FliW is a bacterial flagellar assembly factor, and the target here was a version from Brachyspira, possibly just one domain of it. The site lay mostly on strands and loops, with hydrophobic side chains bordered by polar and charged ones.

Target sequence: MPEIESRILGKVEVSDNNLYHLNGSILAFEDYDEFYLLNMDEEGTFKILQSKDDKNICFILIDPFLVFKDYKPDVHDNDIKLLEIEKEEDIHLLTIVTIPNDNFKAMSANLIAPIVFNIKNHKARQCTVIGDKYNTRHPILSENNAENNNNKEEKS

The starting design was an 89-residue minibinder: MTKEELRELMRIELSREEVESLYEQAKEVEKLVEESGNEADLKLVKSMVKLFKRMLKNFEEDDEPIIIYDNEGFVLDILEELVERYENQ

Modelled complex:
């Protein structure tokens, strides 16, 4: 099996089942198409989206539905069409995690711009959620951050 | 702004010392969550502990900082500022 180097995971065996085509949909990374979606553990809570071409280009992803019980992303029809999604069961949706340098409790997920994976054809795309309910930094720890009742800062 | 400039703004470097601190903080939260009995939160925190532990293992072979990217925080702020600027003309 082929092996790649990930700065987070070290040397990892990969296969075509892990390989996705982002088609330049990640902002600022338009030159990077091929990424491996890798499990950090067997639970699947975190995943690593690792560039095939550069060990230092990677994103930490979390399954937002495991953390934010009220998360209901509404993705543009055009994104669904570009991904060629035919069935909801083919959708795997993950969000980018931000880790502040030394503040574990400030770890957050980007709920307004999830990465949507079509697990059948291995296309993926960073999509923007319709509406104004979500932003780029939703705290992951469970101190009741499922909605904005703890913090009324809706700007940005 | 160039792609390289935008990537630099989005770049987060985690030193070994910073990951050690994050790992210690996660372990403290794990203890508190174990006492609470919330199994979903415990599963989440245990996964975070495993993430940092995996990172620390890699520092044994490569002492360079770990690089990750905060892709969307600055982009959305920049786009919103540009929209506001043009709409106020």
């Amino acid at each position: 099996m082929p092996e790649i180097e990930s700065r987070i995971l070290g040397k990892v065996e990969v296969s075509d089942n892990n390989l996705y085509h982002l088609n330049g949909s990640i902002l600022a990374f338009e030159d990077y198409d091929e990424f491996y979606l890798l499990n950090m553990d067997e639970e699947g809570t975190f995943k690593i989206l690792q560039s095939k071409d550069d060990k230092n280009i990677c994103f930490i992803l979390i399954d937002p539905f495991l953390v934010f019980k009220d998360y209901k992303p509404d993705v543009h029809d055009n994104d669904i069409k570009l991904l060629e999604i035919e069935k909801e069961e083919d959708i795997h949706l993950l969000t980018i995690v931000t880790i502040p340098n030394d503040n574990f409790k400030a770890m957050s997920a980007n709920l307004i711009a999830p990465i949507v994976f079509n697990i059948k054809n291995h296309k993926a795309r960073q999509c923007t959620v319709i509406g104004d309910k979500y932003n780029t930094r939703h705290p992951i720890l469970s101190e009741n951050n499922a909605e904005n009742n703890n913090n009324k800062e809706e700007k940005s | 702004m160039t792609k390289e400039e935008l990537r630099e703004l989005m770049r987060i470097e985690l030193s070994r010392e910073e990951v050690e601190s994050l790992y210690e903080q996660a372990k403290e939260v794990e203890k508190l969550v174990e006492e609470s009995g919330n199994e979903a939160d415990l599963k989440l925190v245990k996964s975070m502990v495993k993430l940092f532990k995996r990172m620390l293992k890699n520092f044994e072979e490569d002492d360079e900082p770990i690089i990750i990217y905060d892709n969307e925080g600055f982009v959305l702020d920049i786009l919103e500022e540009l929209v506001e600027r043009y709409e106020n003309q």

All structures and binding effects were predicted from computer-generated interfaces, and none was measured. Each step made one or two swaps in the best binder so far, called the reference.

## Step 1: P65A

With P65A, predicted binding came out about equal to the starting design's. In a binder loop, proline had only grazed the target's Arg7. Alanine made a backbone hydrogen bond to it, but the binder's Asp62 lost its own contacts with that arginine, so the swap looked like an even trade. Proline stayed.

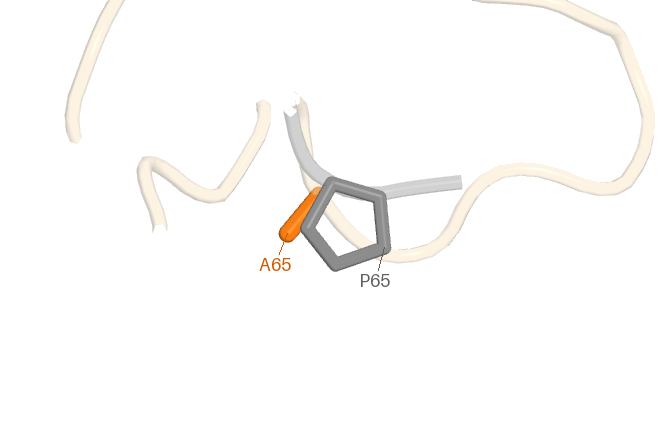
P65A, with the old side chain in gray and the new in orange; target residues, blue in these close-ups, are too distant to appear. Only one of the repeated predictions is pictured each time, with dashes for its possible hydrogen bonds; the discussion ignores those that don't recur across predictions.

## Step 2: L22Y and S47R

When L22Y and S47R were made together, modelled binding stayed put. In helix 2, leucine had rested along the target's Asn101 to Phe104, whereas tyrosine lay against Ile99 and Asn101 and hydrogen-bonded to the loop's backbone. In helix 3, arginine exchanged serine's hydrogen bond to the target's Thr45 for salt bridges with its Asp41 and Glu43. Other links to Asn101 disappeared, perhaps cancelling the gains. Neither swap was kept.

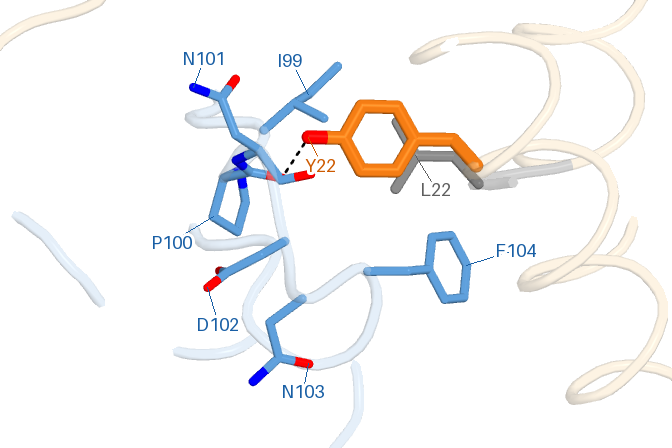
L22Y beside the target's Ile99 to Phe104.

## Step 3: K43Q

Predicted binding after K43Q remained comparable. The helix 3 lysine had leaned on the target's Glu43 without forming a salt bridge, and glutamine hardly reached it. The positive charge apparently contributed little, and the reference stood.

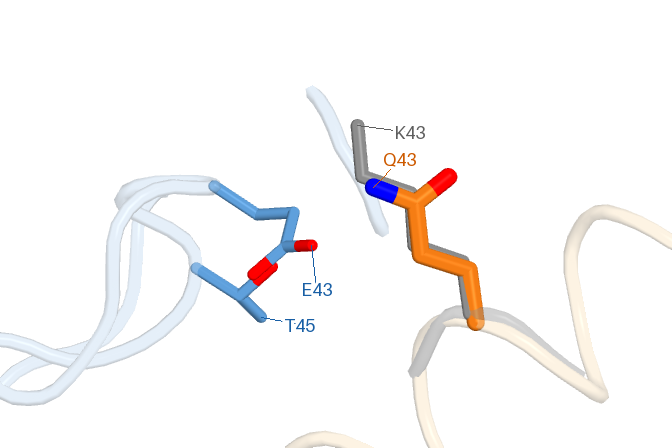
K43Q near the target's Glu43 and Thr45.

## Step 4: L44I and L51D

The variant with L44I and L51D, modelled with the target, was seemingly a weaker binder. Both helix 3 leucines had met hydrophobic target residues: Val67 and Ile140 for Leu44, Met40 and Ile60 for Leu51. The variant could not be placed reliably, so its contacts were unknown. A charged aspartate in greasy surroundings was a plausible cause, though isoleucine may have contributed. Both were discarded.

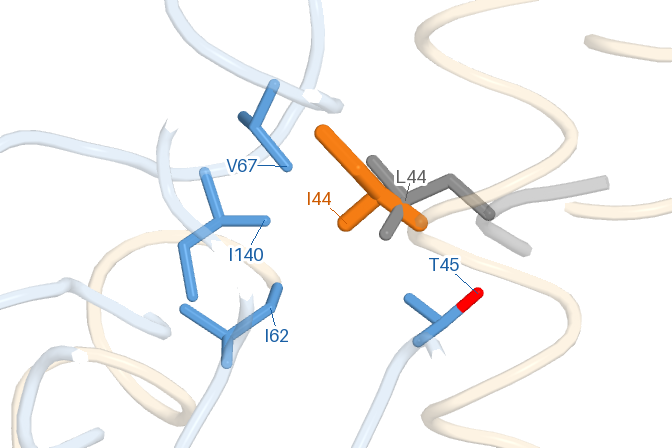
L44I, laid onto the earlier design's pose, with the target's Thr45, Ile62, Val67 and Ile140.

## Step 5: D70Q

With D70Q, computed binding came out stronger than for the reference. Aspartate, in the loop after strand 2, had hydrogen-bonded to the target's Thr98. Glutamine still lay against Thr98 but bonded to the backbone of Ile99 instead. Its longer reach and neutral amide, which can donate a hydrogen bond, probably suited this spot better. The variant became the reference.

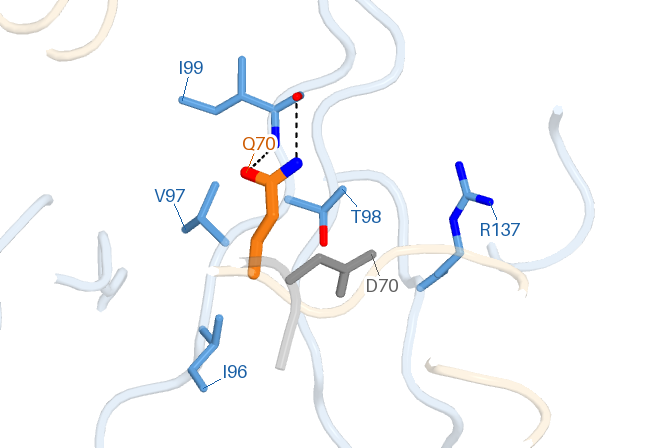
D70Q with the target's Ile96 to Ile99 and Arg137.

## Step 6: L51F and L76W

On adding L51F and L76W, predicted binding went up. Phe51 kept leucine's contacts with the target's Met40 and Ile60 and extended to Ile8 and Ile48. In helix 4, Trp76 retained the target's Thr136 and added Leu27 and Ala113. The larger rings likely covered more hydrophobic surface, although their separate shares were unclear. Both were carried forward.

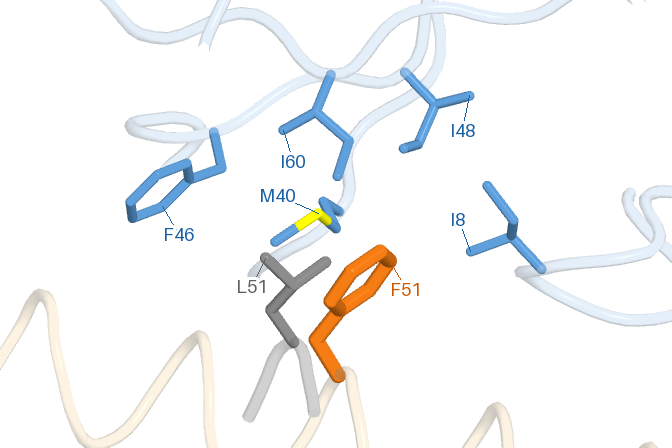
L51F among the target's Ile8, Met40, Phe46, Ile48 and Ile60.

## Step 7: N58D and I66A

Modelled binding after N58D and I66A deteriorated sharply. Asn58 in helix 3 had hydrogen-bonded to the backbone of the target's Arg7 and Ile8, while Ile66 in strand 2 rested on Arg7. Neither replacement held a lasting contact. Aspartate lacks asparagine's hydrogen-bond donor and alanine lacks isoleucine's bulk, so either could have loosened the hold on this loop. The pair was dropped.

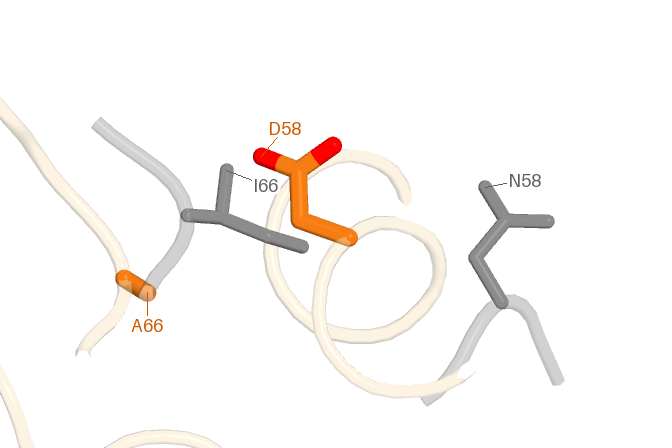
N58D and I66A, with the old binder laid onto the new pose and no target residue near enough to draw.

## Step 8: I12Q and M48F

The variant with I12Q and M48F appeared in the model to be a stronger binder. Ile12 in strand 1 had no consistent partner, but glutamine hydrogen-bonded to the backbone of the target's Ile99. In helix 3, Phe48 preserved methionine's contacts with the target's Phe46, Phe104 and Met107 and also reached Met40, Ile60 and Ile99. The ring seemed to fill this hydrophobic patch more fully, but the credit belonged to the pair, which entered the reference.

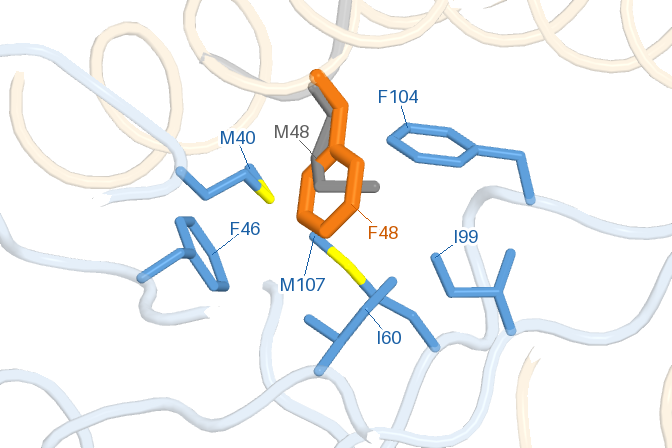
M48F amid the target's Met40, Phe46, Ile60, Ile99, Phe104 and Met107.

## Step 9: L22A and N38Y

With L22A and N38Y, predicted binding came out far weaker than for the reference. Leu22 had sat against the target's Asn101, and the binder's loop residue Asn38 had brushed the target's Ser142. Neither new residue engaged the target steadily, and the binder's Gln25 lost its backbone bonds to Asn101 and Asn103. Since tyrosine had been tolerated at 22, alanine may have been too small to support that loop, though Tyr38 could not be ruled out. Neither was retained.

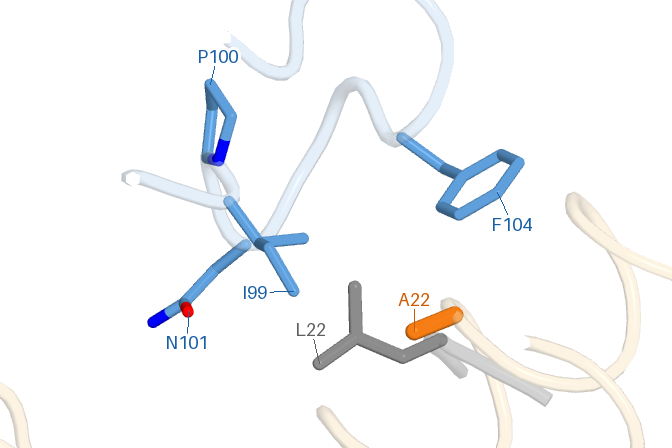
L22A facing the target's Ile99, Pro100, Asn101 and Phe104.

## Step 10: E64S and Y69F

E64S and Y69F left computed binding about where it was. Loop residue 64 kept its backbone bond to the target's Arg7, and serine added another hydrogen bond there. In strand 2, phenylalanine matched tyrosine's contacts with the target's Phe29, Ile57 and Phe59 and its backbone pairing with Cys58, suggesting that the hydroxyl was dispensable. The reference was unchanged.

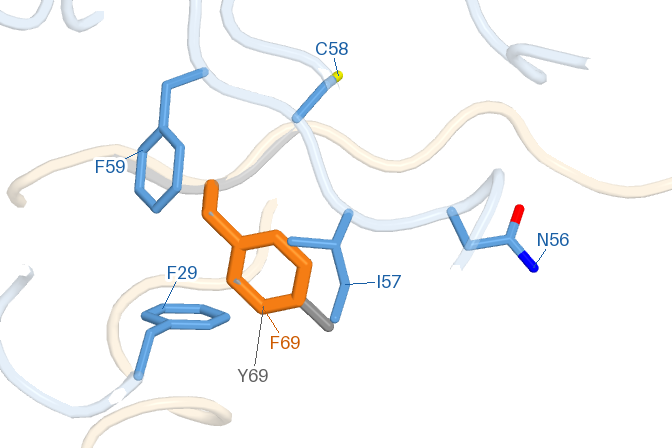
Y69F alongside the target's Phe29 and Asn56 to Phe59.

## Step 11: R7F and V45M

Predicted binding after R7F and V45M deteriorated greatly. The binder's Arg7, in helix 1, had formed a salt bridge with the target's Asp31, hydrogen-bonded to the backbone of Ala28 and lain against Phe29 and Tyr32. Phenylalanine touched only Phe29 and Ile57. In helix 3, Met45 met the same target residues as valine, Phe104 and Leu141. Arginine's lost polar bonds were the likelier explanation, though methionine's bulk could have mattered too. Both swaps were rejected.

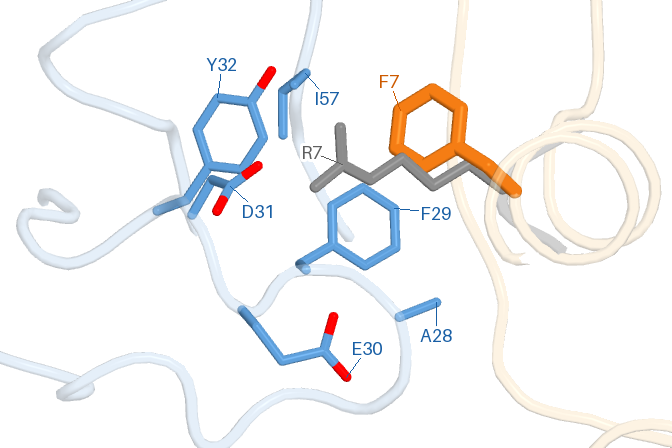
R7F with the target's Ala28 to Tyr32 and Ile57.

## Step 12: S47A

The S47A variant, modelled in the complex, seemed no different as a binder. Alanine gave up serine's hydrogen bond to the target's Asp41 but still touched Asp41 and Phe46. With arginine also accepted earlier, this position looked permissive. Serine remained.

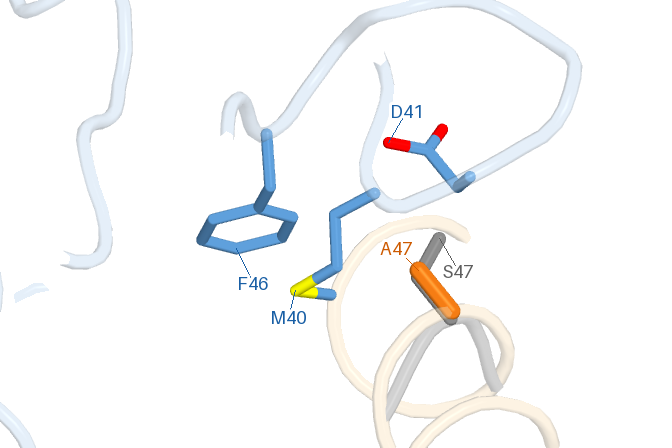
S47A next to the target's Met40, Asp41 and Phe46.

## Step 13: Q12Y

With Q12Y, expected binding came out level with the reference. Tyrosine replaced glutamine's bond to the target's Ile99 backbone with one to Asp102, and helix 2 contacts shifted from Asn101 toward Asp102. This loop apparently allowed more than one arrangement. Glutamine was kept.

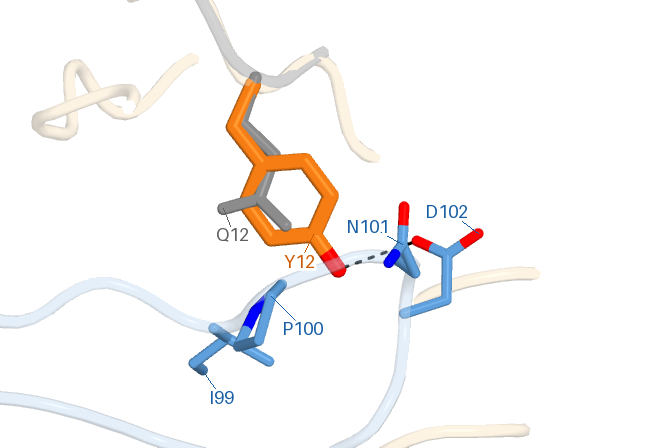
Q12Y beside the target's Ile99 to Asp102.

## Step 14: E18Q

After E18Q, modelled binding held steady. The helix 2 glutamate had hydrogen-bonded to the target's Asn101, whereas glutamine simply rested against it. Neither the charge nor that bond appeared essential, and the swap was set aside.

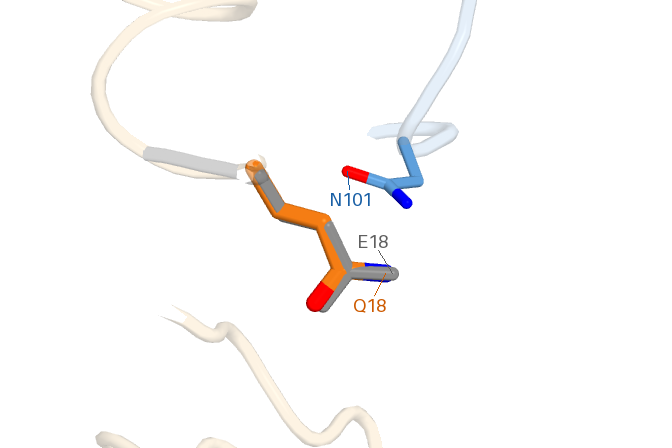
E18Q and the target's Asn101.

## Step 15: G73E

Predicted binding after G73E remained much the same. Glycine in helix 4 had made a backbone hydrogen bond to the target's Thr136, and glutamate formed a salt bridge with Arg137 instead. One polar link may simply have offset the other. Glycine stayed.

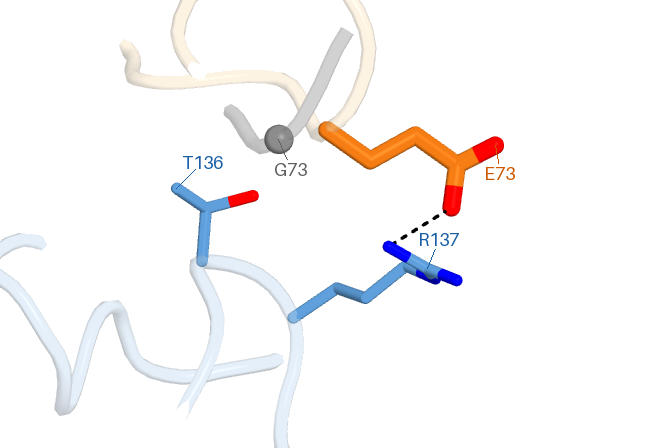
G73E near the target's Thr136 and Arg137.

## Step 16: Q12E and F51L

The variant with Q12E and F51L was, by the model, a weaker binder. Glu12 lost the bond to the target's Ile99 backbone and sat near the like-charged Asp102, as did the binder's Glu18. Leu51 kept the target's Ile8 and Met40 and picked up Phe46, but let go of Leu9 and Ile48. Charge repulsion, the smaller side chain or both could have been responsible. Neither swap was adopted.

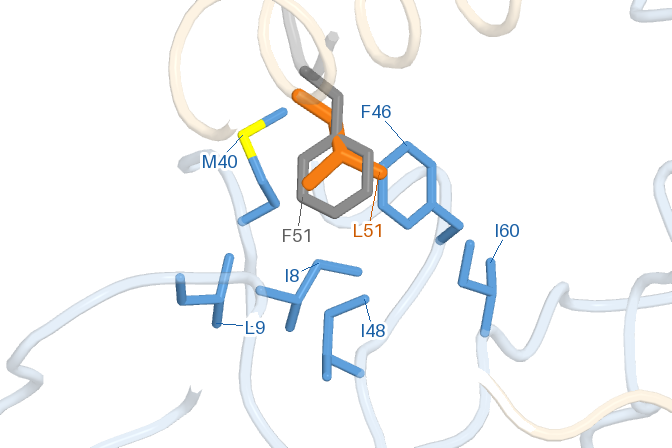
F51L among the target's Ile8, Leu9, Met40, Phe46, Ile48 and Ile60.

## Step 17: E72K

With E72K, computed binding came out about equal to the reference's. The loop glutamate had formed a salt bridge with the target's Arg137, while lysine merely skimmed Thr98. Even this charge reversal was tolerated, suggesting the bridge added little. Glutamate remained.

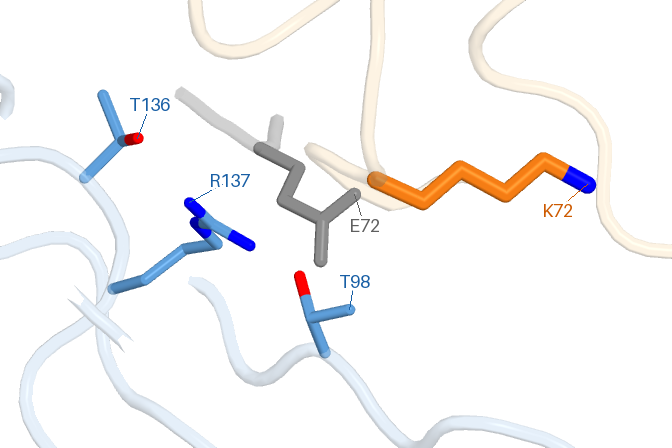
E72K with the target's Thr98, Thr136 and Arg137.

## Step 18: D41E

D41E did little to predicted binding. Like the helix 3 aspartate it replaced, glutamate lay against the target's Leu141 and Ser142 and hydrogen-bonded to the serine's side chain and backbone. The extra length seemed easily accommodated, and the reference stood.

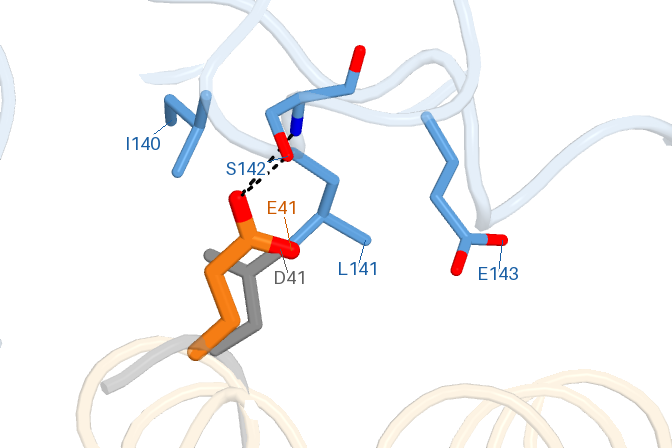
D41E along the target's Ile140 to Glu143.

## What this target wants

The best design came from step 8 and carried I12Q, M48F, L51F, D70Q and L76W. Its interface was modelled with confidence, and it was predicted to bind far better than the starting design.

Its sequence: MTKEELRELMRQELSREEVESLYEQAKEVEKLVEESGNEADLKLVKSFVKFFKRMLKNFEEDDEPIIIYQNEGFVWDILEELVERYENQ

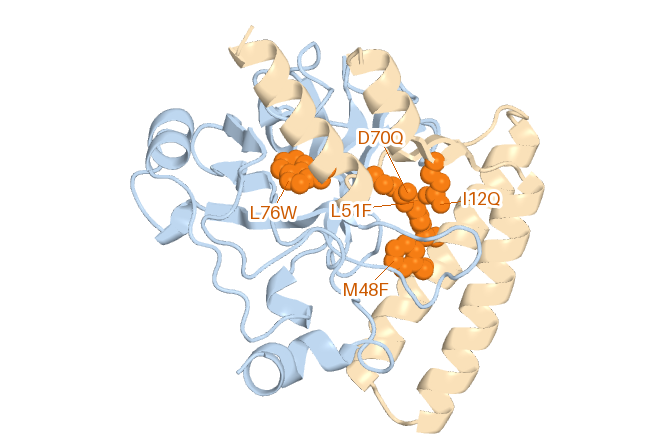
The whole final complex, with the target in pale blue, the binder in pale orange and side chains that differ from the start as orange spheres.

The predictions favored large aromatic side chains against the target's hydrophobic surface: the binder's Phe48 and Phe51 over the patch around Met40, and Trp76 by Leu27 and Ala113. Either tyrosine or phenylalanine served at binder position 69. They also favored neutral amides that reached the target's backbone, most clearly Gln70 at Ile99, the only gain traced to a single swap.

Paired swaps gave less certain support for keeping the binder's Arg7 opposite the target's Asp31, Asn58 and Ile66 against the target's Arg7 and Ile8, and a sizeable side chain at binder position 22. Binder positions 18, 41, 43, 47, 64, 65, 72 and 73 tolerated the changes tried, and new salt bridges brought no predicted gain. With the same caution about pairs, the predictions argued against shrinking the binder's hydrophobic contacts, and against acidic residues at 51 in the hydrophobic patch, at 58 facing the target's backbone, or at 12 beside the target's Asp102.